# Fitting a minibinder to a HIT domain protein

How does a small helical protein grip a surface that mixes charged side chains, greasy ones and bare backbone? Burying a hydrophobic group is generally rewarded, but a polar group taken out of water needs a new partner. Our target, a HIT domain-containing protein from Chloroflexota, poses this problem to an 86-residue minibinder.

Target sequence: MGTWPTDYQEQLSGTKCSLCSEGRPEESGSRIRFYASETADAYLHSHGVQRGYVVVIWRGRHVVEPTDLSDEEAVDFWRDMTRVSRAMQEVYRPLKMNYQLLGNRVAHLHWILAPRFIDDVAPGDPLPGAGYHPFPEDEVRRDVAALREALLRKI

Starting binder: MSAYERALDEYFQEVVRYVEANKEEKGPDAIREMLEEYVEQAEELLRELDERGEVDPGYTEADREYYLEVFREALNQELNYIFFPL

All structures and binding outcomes here are computed, and none has been checked by experiment. Mutations always belong to the binder, and each variant is built on the current lead, initially the starting design.

## N80Y/L86N

May I ask whether N80Y/L86N is bad news for binding? Yes, the prediction is bad news. Helix 3 trades an amide for an aromatic ring, and the binder's last residue turns polar. Neither the starting design nor this variant docks reliably, so contacts cannot tell us why.

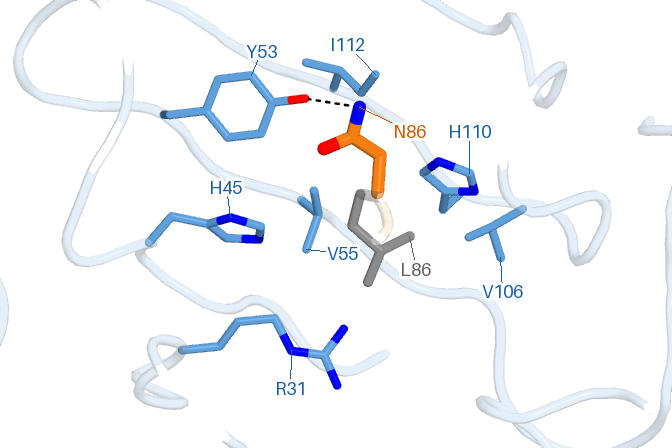
L86N near target Arg31, Tyr53 and Val106, with the old side chain gray, the new one orange and target residues blue. The close-ups each come from a single predicted structure, whose polar contacts are dashed; the text follows the consensus of the predictions, so the two can differ.

## N76L/L86Y

Would N76L/L86Y outcompete the current lead? No, we expect it to lose. Helix 3 becomes greasier and the tail bulkier, but there is still no dependable interface to interpret.

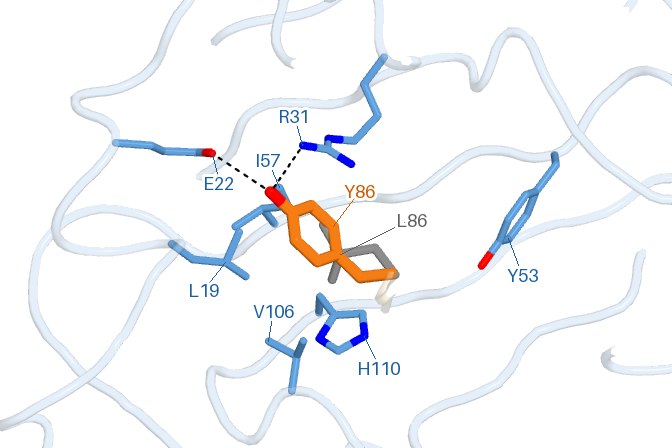
L86Y among target residues including Leu19, Arg31 and Tyr53.

## Q13S/F84G

Is Q13S/F84G a stronger binder than the current lead? No, it is predicted to be weaker. A polar side chain shortens in helix 1, and the tail loses a ring. Glycine may loosen the tail, though the docking is too uncertain to say.

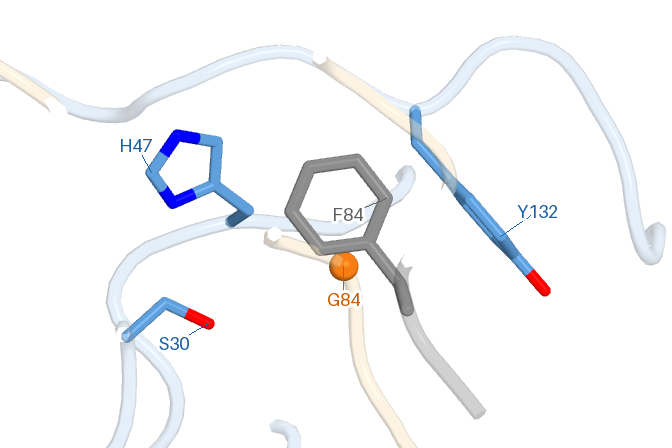
F84G beside target Ser30, His47 and Tyr132.

## V70I/L86N

Is V70I/L86N neutral for binding? No, it is computed to be detrimental. The polar terminal asparagine now accompanies a slightly larger hydrophobe in helix 3. Both L86N variants fare worse, but neither isolates that mutation or offers trustworthy contacts.

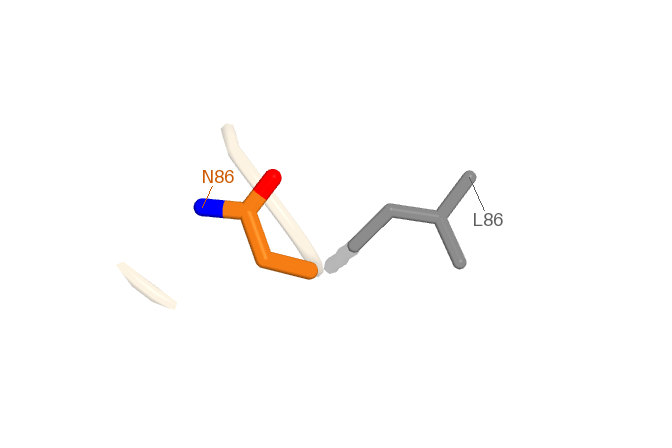
L86N, with the old binder laid onto the new pose and no target residue near enough to draw.

## E20Y/N76E

True or false: E20Y/N76E binds less tightly than the current lead. False; it is predicted to bind far more tightly. Where the starting design has no settled position, this variant docks convincingly. In helix 1, Tyr20 rests against target Pro5 and Thr6. In helix 3, Glu76 meets target Ala130 and hydrogen-bonds to the backbone of Gly131.

An aromatic face suits proline, and a carboxylate suits a backbone NH, so either mutation could contribute. We carry both forward.

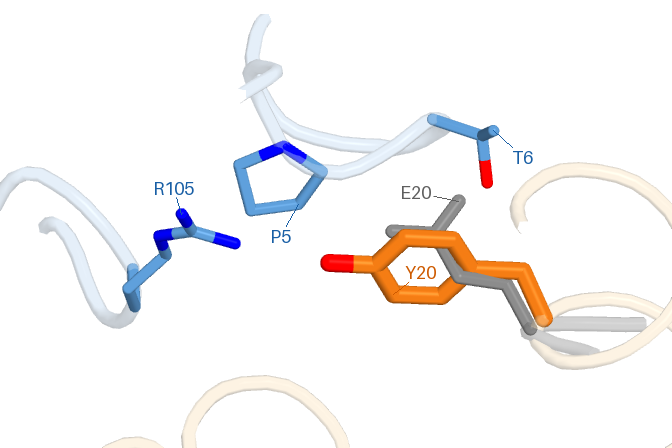
E20Y with target Pro5, Thr6 and Arg105.

## F12L/Y81W

Is F12L/Y81W bad news for binding, do you think? Yes, by prediction it is. In helix 1, Phe12 lies against target Met1, which leucine only grazes. In helix 3, Trp81 keeps the tyrosine's contact with target Arg105 but loses Gly129. Binder Tyr20 shifts from target Thr6 to a hydrogen bond with Asp7, apparently too little compensation. The current lead stays.

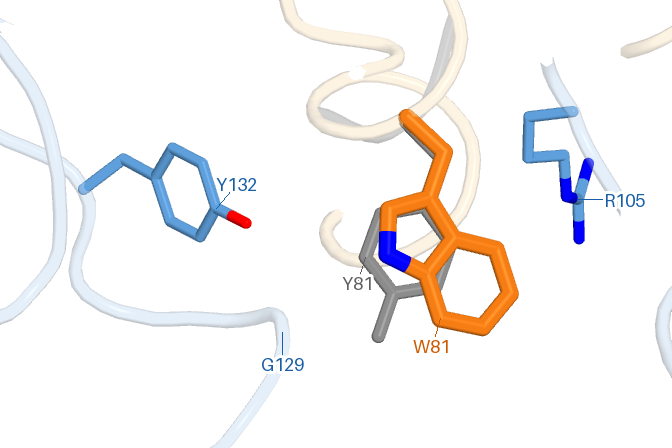
Y81W beside target Arg105, Gly129 and Tyr132.

## A21E/L86M

Would A21E/L86M outcompete the current lead? Yes, we expect it would. Ala21 in helix 1 has no lasting partner, while glutamate just reaches target Thr6. Met86 keeps leucine's contacts with target Leu19, Arg31, Val106 and His110, and its backbone hydrogen bond to Tyr53, and adds Ile57. Its flexible, unbranched chain may fit this largely hydrophobic pocket better.

Elsewhere, binder Phe12 gains target Gly2, and binder Gln13 hydrogen-bonds to target Thr3 and the Gly2 backbone. Binder Tyr20 and Pro85 let go of target Thr6 and Val106, respectively. Both mutations join the current lead.

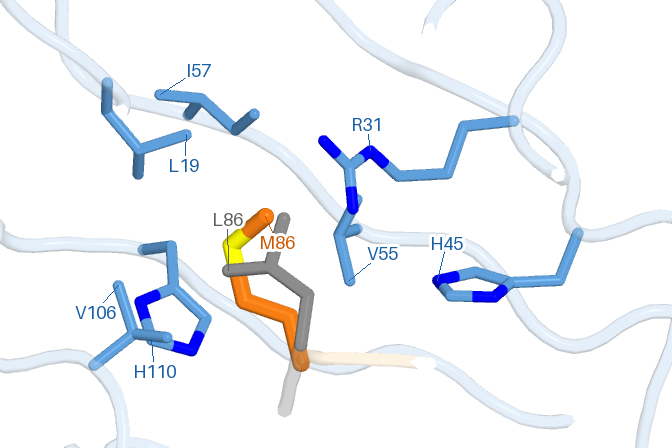
L86M among target residues including Leu19, Ile57, Val106 and His110.

## V16A/R17H

Is V16A/R17H a stronger binder than the current lead? Yes, stronger as modelled. In helix 1, Ala16 gives up most of valine's contact with target Thr3. His17, however, keeps arginine's contact with target Thr6 while also touching and hydrogen-bonding to Thr3. Binder Phe12 reaches that threonine too, and binder Glu21 hydrogen-bonds to target Thr6. Perhaps the smaller pair lets the target's N-terminal segment settle closer. We keep both.

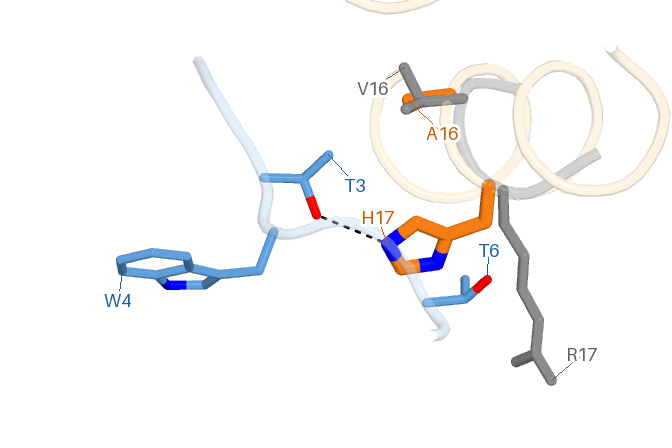
V16A and R17H beside target Thr3, Trp4 and Thr6.

## L8I/E21D/Q77G

Is L8I/E21D/Q77G a neutral change? No, it is predicted to be beneficial. In helix 1, Ile8 presses against target Met1, which leucine only brushes, and the shorter Asp21 preserves the hydrogen bond to target Thr6. In helix 3, Gly77 surrenders glutamine's packing against target Gly129, merely skimming it and Ala130.

Binder His17 adds a hydrogen bond to the target's Trp4 backbone, and binder Glu78 reaches target Thr3, although binder Phe71 leaves target Met1. This suggests a small reseating, which we cannot assign to one mutation. All three go forward.

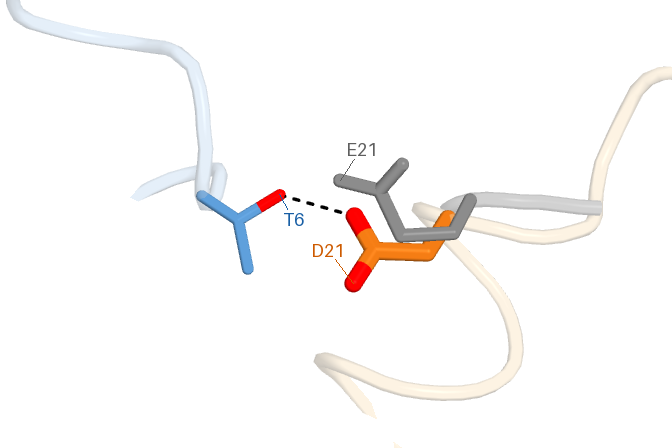
E21D next to target Thr6.

## F12L/Y20E/N80K

True or false: F12L/Y20E/N80K binds less tightly than the current lead. True, far less tightly in the prediction, and the docking becomes unreliable. Phe12 covers target Met1 through Thr3. Tyr20 lies on target Pro5 and hydrogen-bonds to Asp7 and Gln11. Asn80 bonds to the target's Gly129 backbone and touches Tyr132. The variant alters all these patches, and its glutamate may repel target Asp7.

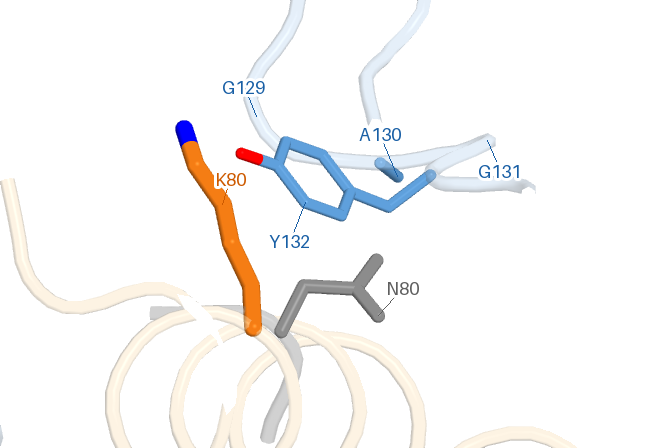
N80K alongside target Gly129 through Tyr132.

## E73K/A74P

May I ask whether E73K/A74P is bad news? Yes, very bad news for predicted binding, with no credible docking left. Glu73 hardly reaches target Ala130, while Ala74 sits against target Met1. Proline lacks a backbone NH and may distort helix 3, though the neighbouring charge reversal could also matter.

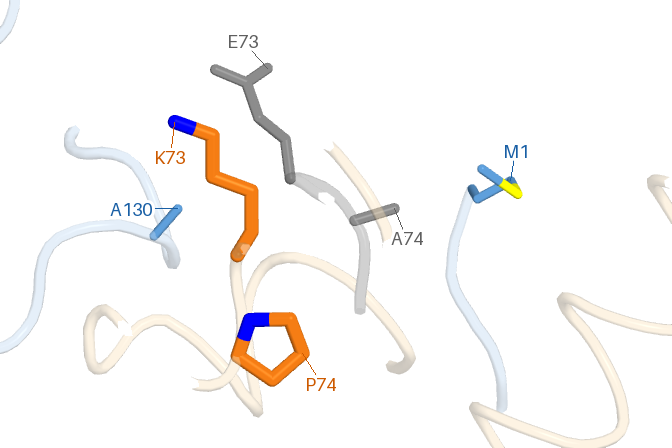
E73K/A74P laid onto the earlier design's pose, near target Met1 and Ala130.

## F12V/H17V/M86T

Would F12V/H17V/M86T outcompete the current lead? No, we expect it to lose badly, and its placement is uncertain. Valine offers neither Phe12's broad ring nor His17's hydrogen bonds to target Thr3 and Trp4. Threonine is probably too short and polar for the pocket Met86 occupies. Any of these could be responsible.

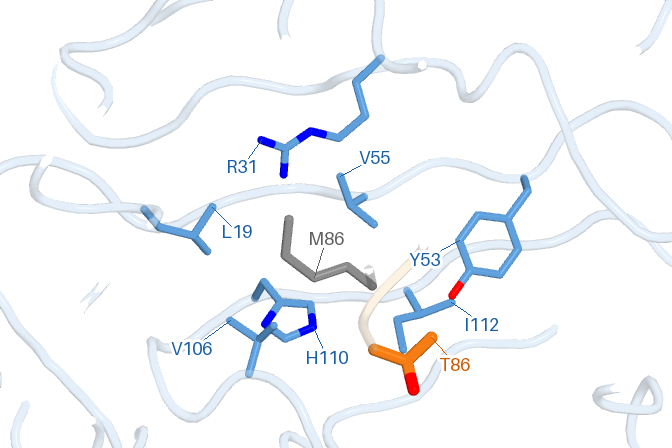
M86T among target residues including Leu19, Tyr53 and Val106.

## E73F/E78D

Is E73F/E78D a stronger binder than the current lead? No, it is computed to be far weaker, without a dependable docking. Glu78 touches target Thr3 and forms a salt bridge with Arg105; aspartate retains the charge with less reach. Position 73, marginal against target Ala130, again loses its acid, so we cannot blame aspartate alone.

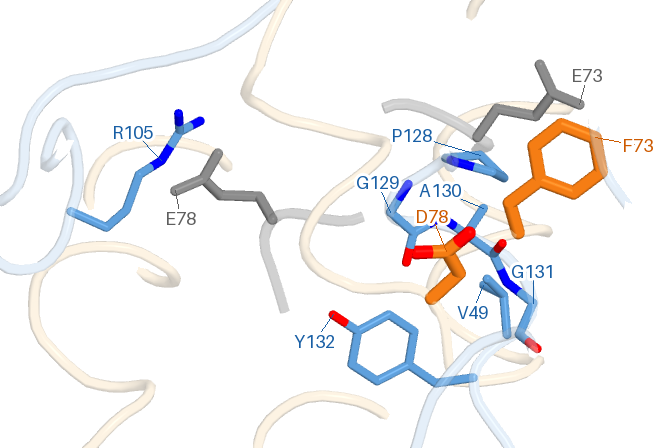
E73F/E78D laid onto the earlier design's pose, near target Arg105 and Pro128 through Tyr132.

## E78D/M86F

Is E78D/M86F neutral for binding? No, it is predicted to be strongly detrimental. Asp78 keeps the salt bridge to target Arg105 but loses Thr3. Phe86 stays in the pocket, gaining target His45, Val55 and Ile112 while losing Ile57, and binder Pro85 loses its backbone hydrogen bond to target Arg31. The rigid ring may displace the tail: touching more residues need not mean fitting better.

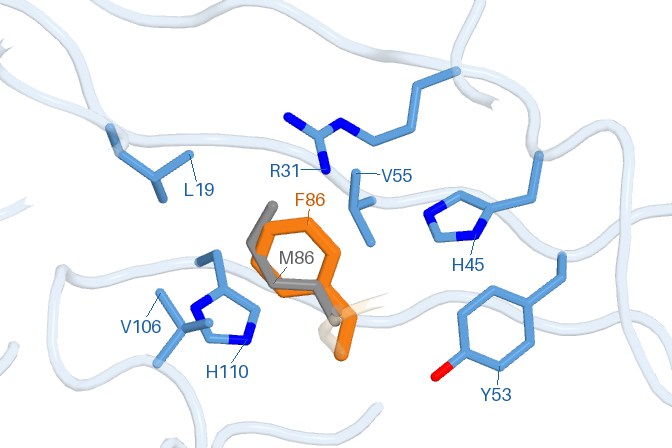
M86F among target residues including Arg31, His45 and Val55.

## I8N/Y20L

True or false: I8N/Y20L binds less tightly than the current lead. True; modelled binding is much weaker, and no clear docking emerges. A polar amide replaces the isoleucine against target Met1, and leucine cannot reproduce Tyr20's hydrogen bonds to target Asp7 and Gln11. Each plausibly mismatches its partner.

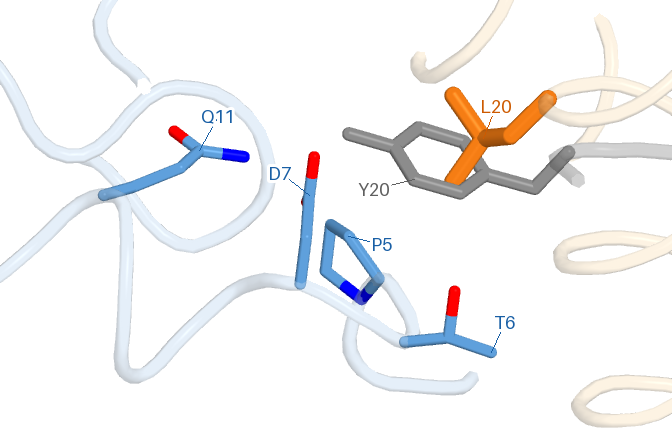
Y20L laid onto the earlier design's pose, beside target Pro5, Thr6, Asp7 and Gln11.

## H17I/E76M

Would you call H17I/E76M bad news for binding? Yes, the predicted loss is large. Ile17 still touches target Thr6 but forfeits histidine's hydrogen bonds to Thr3 and Trp4. Met76 only brushes target Gly131, losing glutamate's hydrogen bond there and its contact with Ala130. Binder Phe12 and Glu78 also leave target Thr3, and binder Pro85 loses its bond to target Arg31. Hydrophobic bulk seems a poor substitute for these polar groups.

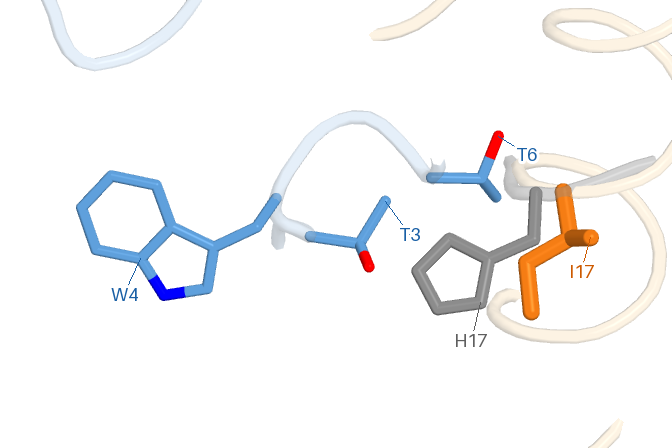
H17I beside target Thr3, Trp4 and Thr6.

## Y20H/F84I

Would Y20H/F84I outcompete the current lead? No, we expect a heavy defeat, and its position on the target is unresolved. Histidine may be too short to match Tyr20's reach to target Asp7 and Gln11. Isoleucine lacks the flat ring that Phe84 sets against target Ser30, His47 and Tyr132.

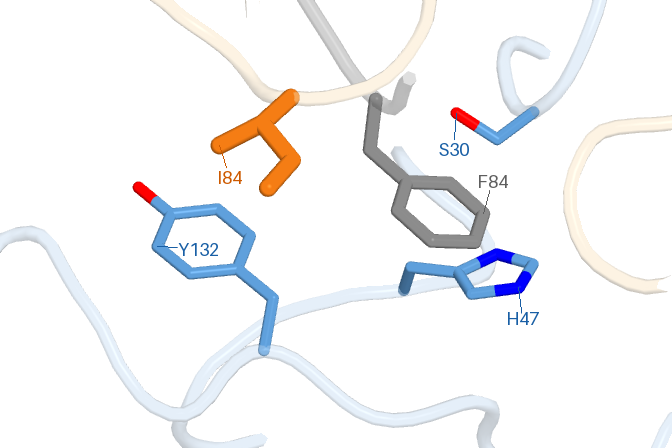
F84I with target Ser30, His47 and Tyr132.

## What this target wants

The best design carries L8I/V16A/R17H/E20Y/A21D/N76E/Q77G/L86M and is predicted to bind far better than the start, with a confidently modelled interface.

Final binder: MSAYERAIDEYFQEVAHYVYDNKEEKGPDAIREMLEEYVEQAEELLRELDERGEVDPGYTEADREYYLEVFREALEGELNYIFFPM

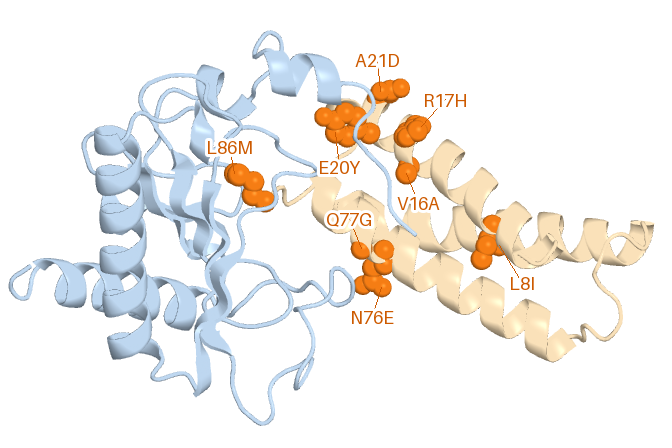
The final complex, with the target pale blue, the binder pale orange and side chains that differ from the start as orange spheres.

Along the target's N-terminal segment, the predictions favor hydrophobic binder residues Ile8, Phe12 and Ala74 around target Met1, followed by hydrogen-bonding side chains at binder Gln13, His17, Tyr20 and Asp21. On helix 3, they favor Glu76 and Asn80 bonding to the target's loop backbone, with acidic Glu78 and aromatic Tyr81 against target Arg105. Small residues are accommodated at binder positions 16 and 77. In the binder's tail, they favor aromatic Phe84, the backbone hydrogen bond from Pro85, and flexible Met86 in the pocket.

The predictions discourage shrinking the interface aromatics, replacing hydrogen-bonding groups with hydrophobes, shortening Glu78, putting proline in helix 3, and making position 86 polar or aromatic. Because every variant combines mutations, each of these single-position lessons remains an inference.